# Minibinder variants against the HTLV-1 integrase catalytic domain

The target is the integrase catalytic domain of the Gag-Pro-Pol polyprotein from human T-cell leukemia virus 1.

Target sequence: RGLLPNHIWQGDITHFKYKNTLYRLHVWVDTFSGAISATQKRKETSSEAISSLLQAIAQLGKPSYINTDNGPAYISQDFLSMCTSLAIRHTTHVPYNPTSSGLVERSNGILKTLLYKYFTDRPDLPMDNALSIALWTINHLNVLTHCHKTRWQLHHSPRLQPIPETHSLI

Starting minibinder, 83 residues: MKKKVKIDISKYSKEKKQLLFIGLKLLKDGQINPALLRMFAAFLGIDNPQLDKFLDEVAETGADVEEVFKEDGNTKVAKYKIK

Modelled complex:
């Protein structure tokens, strides 16, 4: 769990199927703010993972740490070399932490629910447009009930006071 | 109109050379755009006028990057077509 924006991110590749097309959503979630970056790709290669991380950095800033599973895309020489060169510490451990696991799963669920609703209402909407609208809604419009702020507000306006000992952002 | 750019990489570490090559291949494959490659290069500490001019032209003209290859240990080459 990150103590500040861009401290620790979680990365995951989740599948979204609509009509006869399987999309691979490469998702990055900031563990402090809950801010989400997602890109759709047709594959799960190291090249796609690198591209997805670069796009997330352009949107959210550069993280100090990233945490992923041990999937082939994330343990490749090219991906690891990129992390080292960008001064990003990469971990693939899955420590017992139900709160951290729940965050990325919840983020994936919210994203997929919005995408499904968009395509049900407008089946001809291009996937990249639907994804952009969903990410804008999640990060900029949805207010987190516990803190009364959007994920974007938390990401770009960190607290000046110590975080309460029991609070988690979701 | 087809064009060719040579990017002098002789002063970069082996790791930076490989990562820049990966970035150029991602651009060729349409997985990143010129702005993302510029950001990537900046994070790698790469300040290269040949690369900057190439990325500006691709962004301005919508050029298709057709080939990216290592010509030798000191040069990366991109061939592209201006629309």
């Amino acid at each position: 769990r990150g103590l500040l924006p861009n401290h620790i991110w979680q990365g995951d590749i989740t599948h979204f199927k609509y009509k006869n097309t399987l999309y691979r959503l490469h998702v990055w979630v900031d563990t402090f703010s809950g801010a989400i970056s997602a890109t759709q790709k047709r594959k799960e290669t190291s090249s796609e993972a690198i591209s997805s991380l670069l796009q997330a950095i352009a949107q959210l800033g550069k993280p100090s740490y990233i945490n992923t599973d041990n999937g082939p895309a994330y343990i490749s020489q090219d991906f690891l070399s990129m992390c080292t060169s960008l001064a990003i510490r990469h971990t693939t451990h899955v420590p017992y932490n139900p709160t951290s696991s729940g965050l990325v799963e919840r983020s994936n669920g919210i994203l997929k629910t919005l995408l499904y609703k968009y395509f049900t209402d407008r089946p001809d909407l291009p996937m990249d447009n639907a994804l952009s609208i969903a990410l804008w809604t999640i990060n900029h419009l949805n207010v987190l009930t516990h803190c009364h702020k959007t994920r974007w507000q938390l990401h770009h306006s960190p607290r000046l006071q110590p975080i309460p000992e029991t609070h988690s952002l979701i | 109109m087809k064009k060719k750019v040579k990017i002098d990489i002789s002063k970069y570490s082996k790791e930076k050379k490989q990562l820049l090559f990966i970035g150029l291949k991602l651009l060729k494959d349409g997985q990143i755009n010129p702005a993302l490659l510029r950001m990537f290069a900046a994070f790698l500490g790469i300040d290269n006028p040949q690369l900057d001019k190439f990325l500006d032209e691709v962004a301005e003209t919508g050029a298709d990057v057709e080939e990216v290859f290592k010509e030798d240990g000191n040069t990366k080459v991109a061939k592209y077509k201006i629309k």

Each effect described here rests on how a predictive model rates the interface, so structures and outcomes alike are computed rather than measured.

## F21K and T75I

The first mutant combines F21K and T75I and is predicted to be harmful relative to the reference, the best design so far, which here is the starting sequence. Neither F21 in binder helix 1 nor T75 in strand 3 keeps a contact with the target, yet the mutant cannot be placed reliably. The contacts do not explain this, and both changes are dropped.

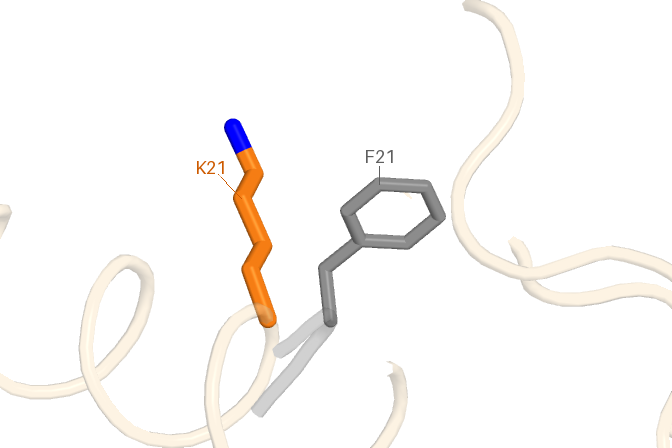
Close-up of F21K, with the old side chain gray and the new one orange; target residues, blue in these views, are too distant to appear here. In every panel, a dashed line is a polar contact in that particular model; a bond that most other predictions lack is treated as absent in the text.

## K83N

K83N is also predicted to be harmful and is set aside. The binder's last residue has no lasting target contact, so there is no clear reason why the modelled complex becomes uncertain.

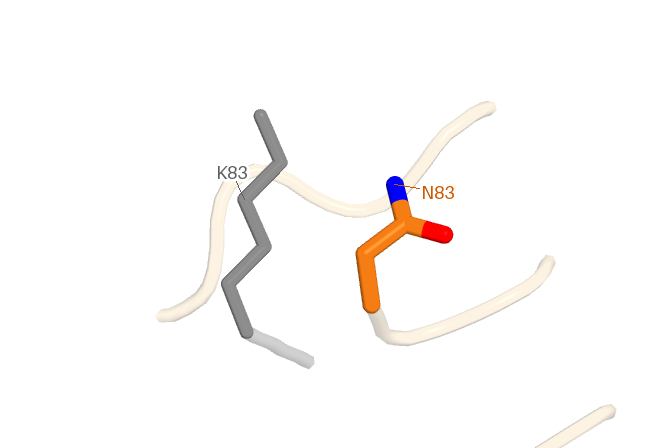
Close-up of K83N, with no target residue nearby.

## Q31N

The prediction for Q31N is harmful, so glutamine stays. Q31 lies in a binder loop and makes backbone hydrogen bonds to target S51 and Q55. Asparagine keeps the amide but is one carbon shorter and has different backbone preferences. It may unsettle the loop, although the mutant's placement is too doubtful to confirm this.

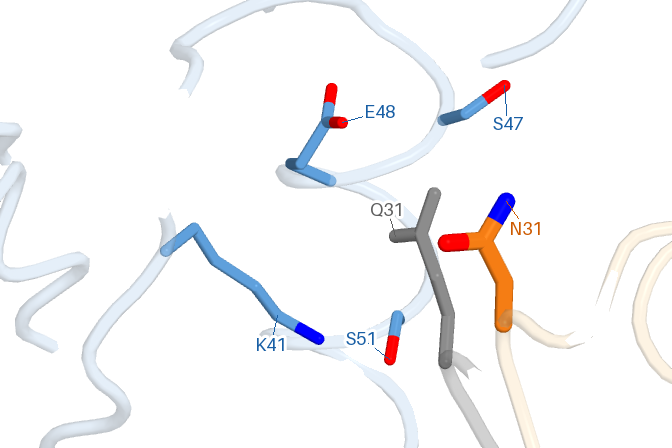
Q31N beside target K41, S47, E48 and S51.

## M39Q

M39Q is predicted to be very harmful and is rejected. In the reference, M39 in binder helix 2 rests against target L54, I57 and A58. Glutamine is similar in length but gives no dependable complex, probably because this nonpolar patch offers its amide no hydrogen-bond partner.

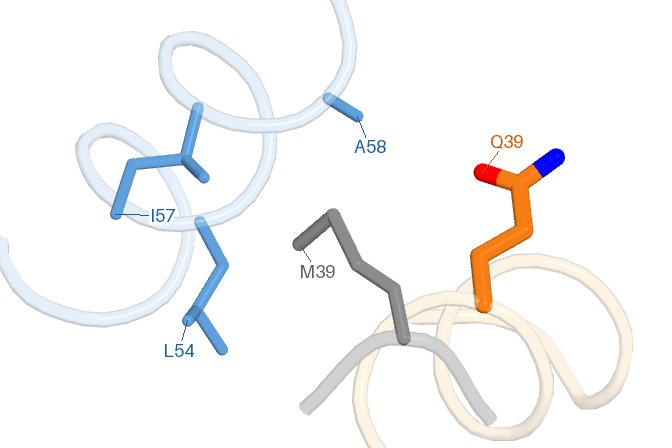
M39Q beside target L54, I57 and A58.

## E15K

Reversing a charge with E15K is predicted to be strongly harmful, and the reference stands. E15 in binder helix 1 only grazes target S85, while the lysine mutant has no settled position on the target. So faint a contact hardly explains the loss, though longer-range electrostatics might contribute.

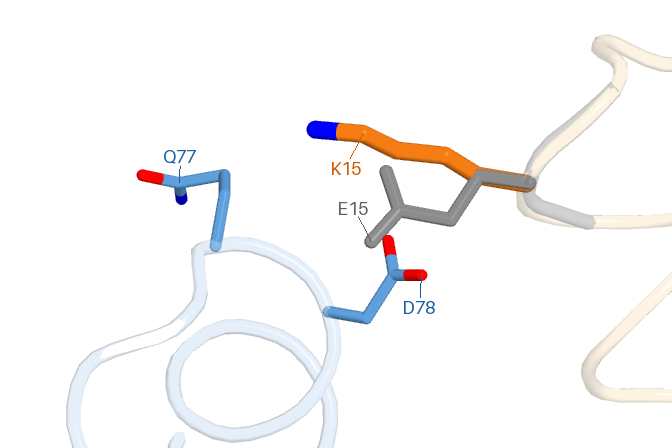
E15K with target Q77 and D78, the old binder laid onto the new pose.

## F43L

F43L is predicted to be very helpful, and this mutant becomes the reference. F43 in binder helix 2 touches target I57, K62 and L86, whereas leucine keeps only L86. The gain thus comes with less contact at this position. Possibly the smaller, still hydrophobic side chain lets the helix sit more comfortably than the rigid ring does.

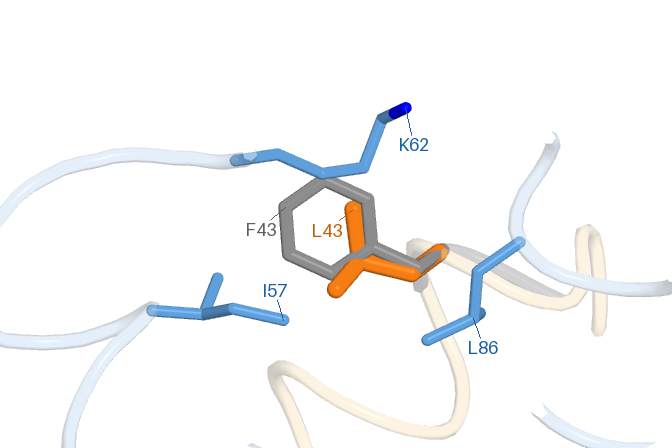
F43L beside target I57, K62 and L86.

## Q31E and M39W

Together, Q31E and M39W are predicted to be very harmful, and neither is kept. In the current reference, binder Q31 hydrogen-bonds to target K41 and lies against E48, in addition to its backbone bonds. Binder M39 still covers target L54, I57 and A58. The mutant gives no trustworthy arrangement. Glutamate might be repelled by E48, or tryptophan might overfill the nonpolar patch, but their effects cannot be separated.

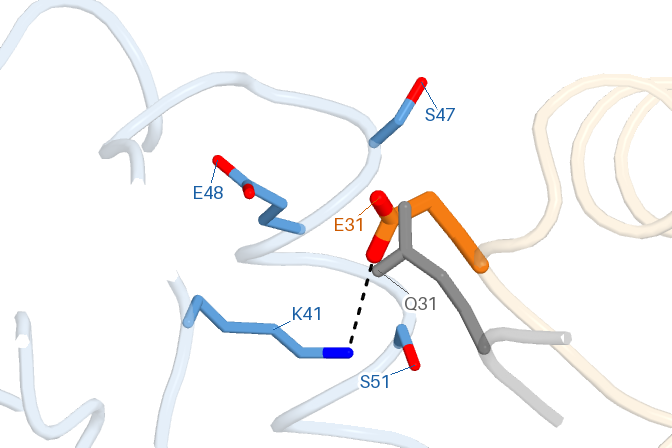
Q31E beside target K41, S47, E48 and S51.

## L36S

A large harmful effect is predicted for L36S, which is discarded. L36 in binder helix 2 leans on target Q55, and with serine the docking becomes uncertain. A small polar group probably supplies too little nonpolar surface against this target helix.

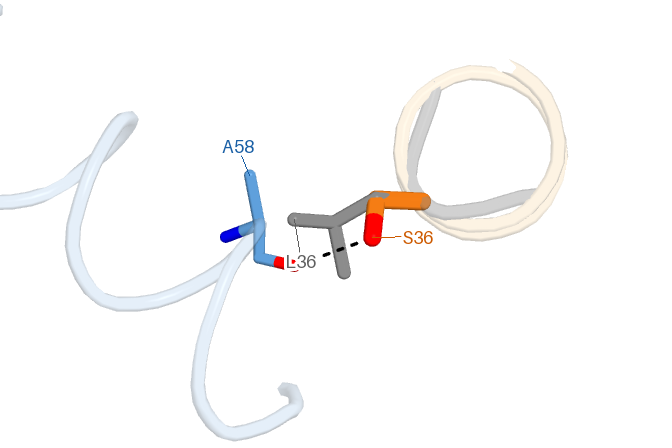
L36S with target A58, the old binder laid onto the new pose.

## F40W

F40W is predicted to be highly harmful, so phenylalanine remains. F40 in binder helix 2 sits among target L54, M82 and L86. Tryptophan keeps L54 and M82 but trades L86 for I50. Binder L19 also moves from target M82 to S81, and binder L44 loses target L86. The larger ring appears to disturb the hydrophobic packing around it.

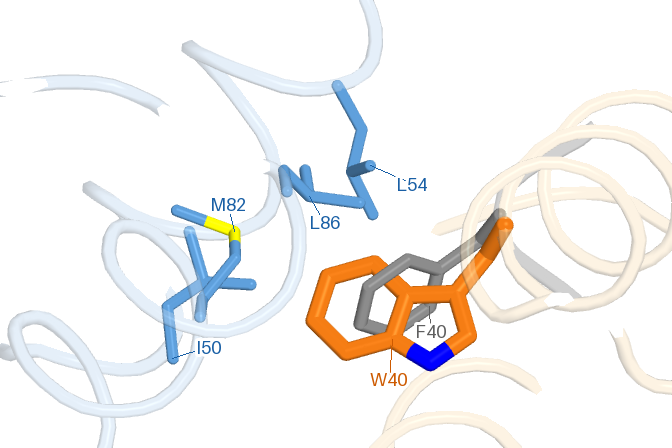
F40W among target I50, L54, M82 and L86.

## L36V and F69E

The pair L36V and F69E is predicted to be slightly helpful, and both enter the reference. Binder position 36 switches from target Q55 to L54, a suitable partner for nonpolar valine, and binder Q31 adds packing against target S51. Position 69, in binder strand 2, holds no persistent contact before or after. Valine is therefore a plausible source of the gain, but no mutant isolates it.

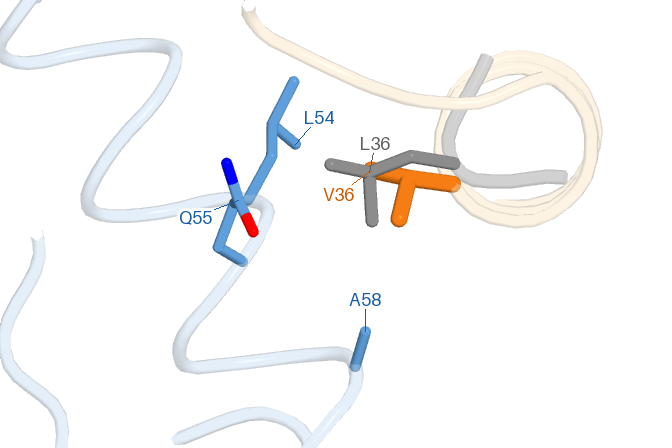
L36V beside target L54, Q55 and A58.

## Q18H

Q18H is predicted to be mildly helpful and is carried forward. Q18 in binder helix 1 scarcely reaches target D78, whereas histidine forms a hydrogen bond with it. The imidazole ring can donate to a carboxylate, which likely accounts for the small gain.

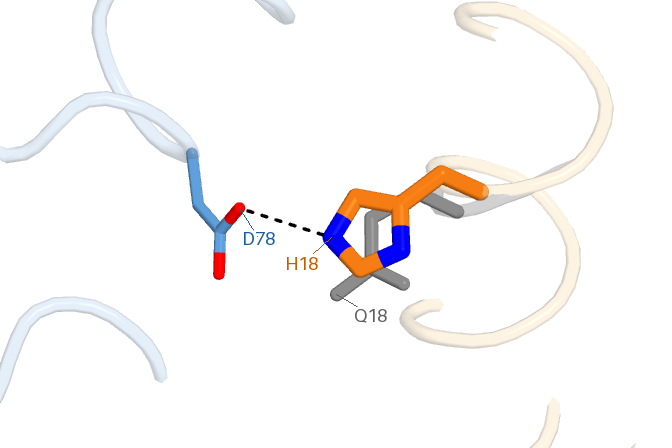
Q18H beside target D78.

## E15I

E15I is predicted to be harmless but brings no advantage, leaving the reference unchanged. Binder E15 brushes target S81, and isoleucine lightly touches S81 and S85. The negative charge seems dispensable here, so the earlier E15K result may reflect the added lysine more than the lost glutamate, though the backgrounds differ.

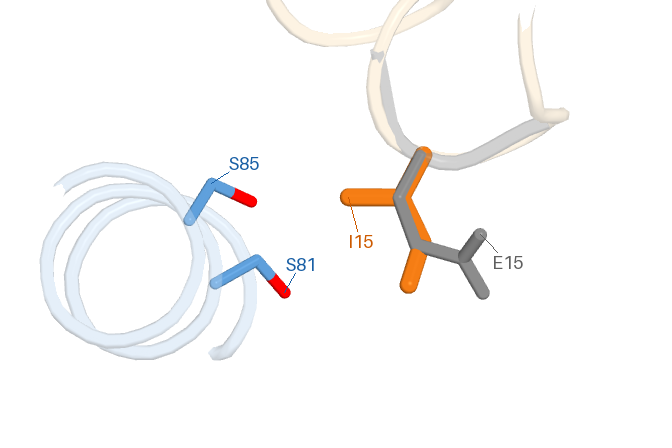
E15I beside target S81 and S85.

## I22W

With I22W the prediction is very harmful, and isoleucine is retained. I22 in binder helix 1 lies against target D78, the residue that binder H18 also engages. The mutant cannot be positioned with confidence, suggesting that there is too little room for an indole ring.

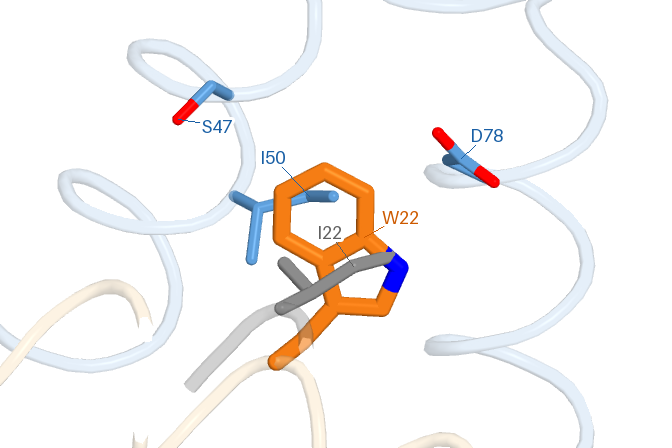
I22W beside target S47, I50 and D78.

## D64K and K83N

Combining D64K with K83N is predicted to be harmless, with no gain to carry forward. Neither binder position 64, in strand 2, nor the terminal position 83 engages the target steadily in either form. Hydrogen bonds appear from binder E15 to target S81 and from binder Q31 to target S47, without benefit. K83N alone is predicted to be harmful in the starting design, so its effect may depend on the background or on D64K.

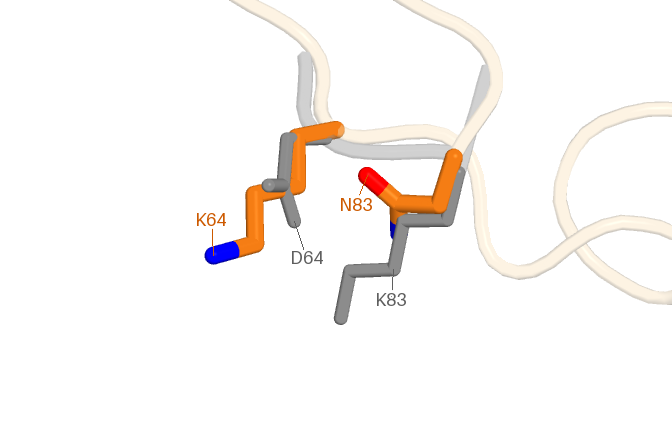
Close-up of D64K and K83N, with no target residue nearby.

## L26S and I32L

The double change L26S and I32L is predicted to be severely harmful and is dropped. L26 in binder helix 1 covers target S47 and S51, while serine offers only a hydrogen bond to S51. In the binder loop, L32 keeps the contact of I32 with target S51 and adds L54.

Binder Q31, however, loses its hydrogen bond to target K41 and its backbone bonds to S51 and Q55. New contacts from binder E15 to target S81 and S85, and from binder I22 to target I50, do not compensate. Loss of the loop's anchoring is a likely cause, and either change could be responsible.

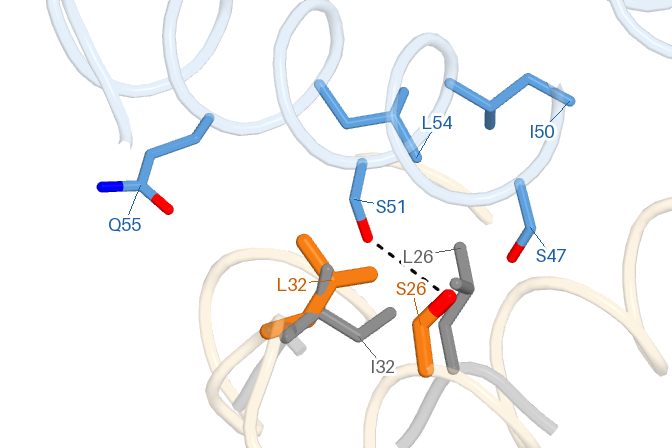
L26S and I32L with target S47, I50, S51, L54 and Q55.

## V5I

V5I is predicted to be harmless, about level with the reference, and is not adopted. Neither side chain at this site in binder strand 1 maintains a target contact. Binder E15 gains hydrogen bonds to target S81 and S85 and packing against S81, again suggesting that its contacts count for little.

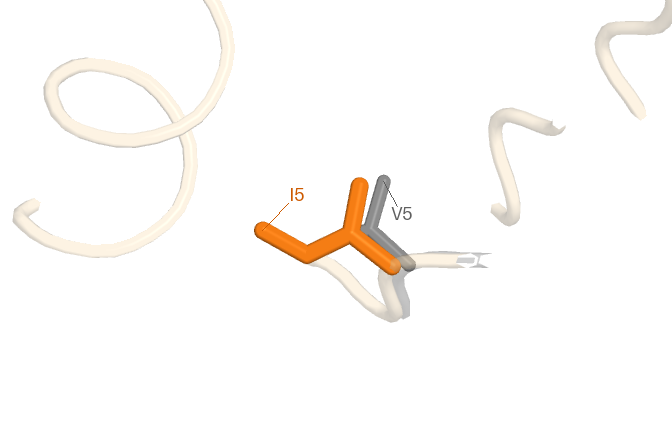
Close-up of V5I, with no target residue nearby.

## Q31L

Q31L comes out as harmless in the prediction, and the reference keeps glutamine. Leucine gives up the hydrogen bond to target K41 and rests on S47 instead of S51, but the backbone bonds to S51 and Q55 survive. Binder L19 gains target S81, while binder L26 loses target S51. The backbone bonds at position 31 therefore seem to matter more than its amide.

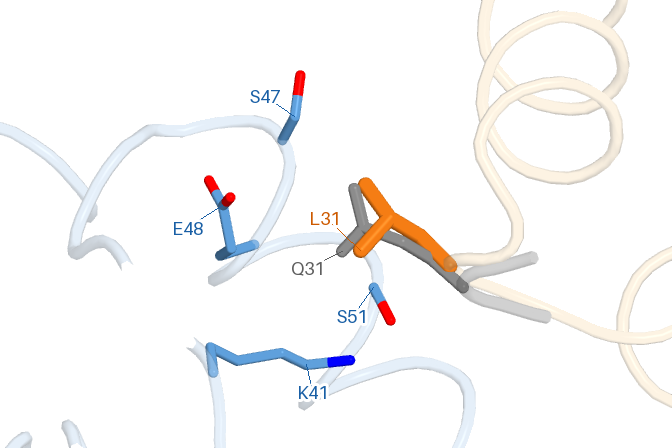
Q31L beside target K41, S47, E48 and S51.

## The best design and what the target favors

The best design carries Q18H, L36V, F43L and F69E. It ranks far above the start and has a confidently predicted interface, with F43L providing the largest step.

Final sequence: MKKKVKIDISKYSKEKKHLLFIGLKLLKDGQINPAVLRMFAALLGIDNPQLDKFLDEVAETGADVEEVEKEDGNTKVAKYKIK

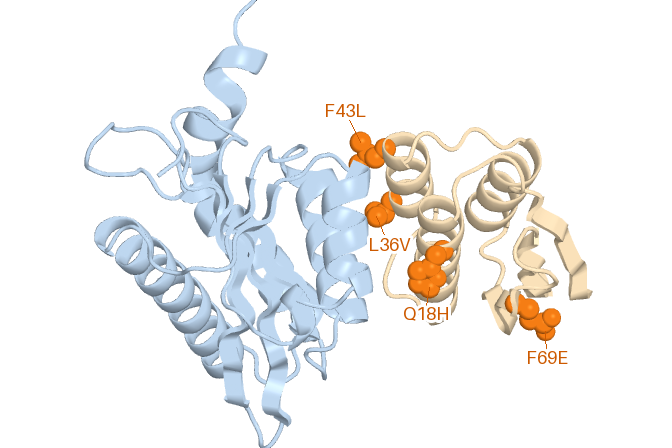
The whole final complex, with the target pale blue, the binder pale orange and the side chains that differ from the start as orange spheres.

The predictions favor a hydrophobic face on binder helix 2, sized to fit target L54, I57, A58, M82 and L86. This means valine or leucine at 36, methionine at 39, phenylalanine at 40 and leucine rather than phenylalanine at 43, with L44 alongside.

On binder helix 1, they favor histidine at 18 to hydrogen-bond with target D78. The best design also keeps aliphatic side chains at 19, 22 and 26, against target M82, D78 and the S47 and S51 pair, respectively. In the binder loop, I32 rests on target S51, and position 31 can be glutamine or leucine, both of which preserve the backbone bonds to target S51 and Q55.

The predictions disfavor the polar replacements L36S and M39Q, tryptophan at binder position 22 or 40, lysine at 15 and asparagine at 31. Extra contacts alone do not improve predicted binding, and side chains that fit while leaving the loop anchored appear to matter more.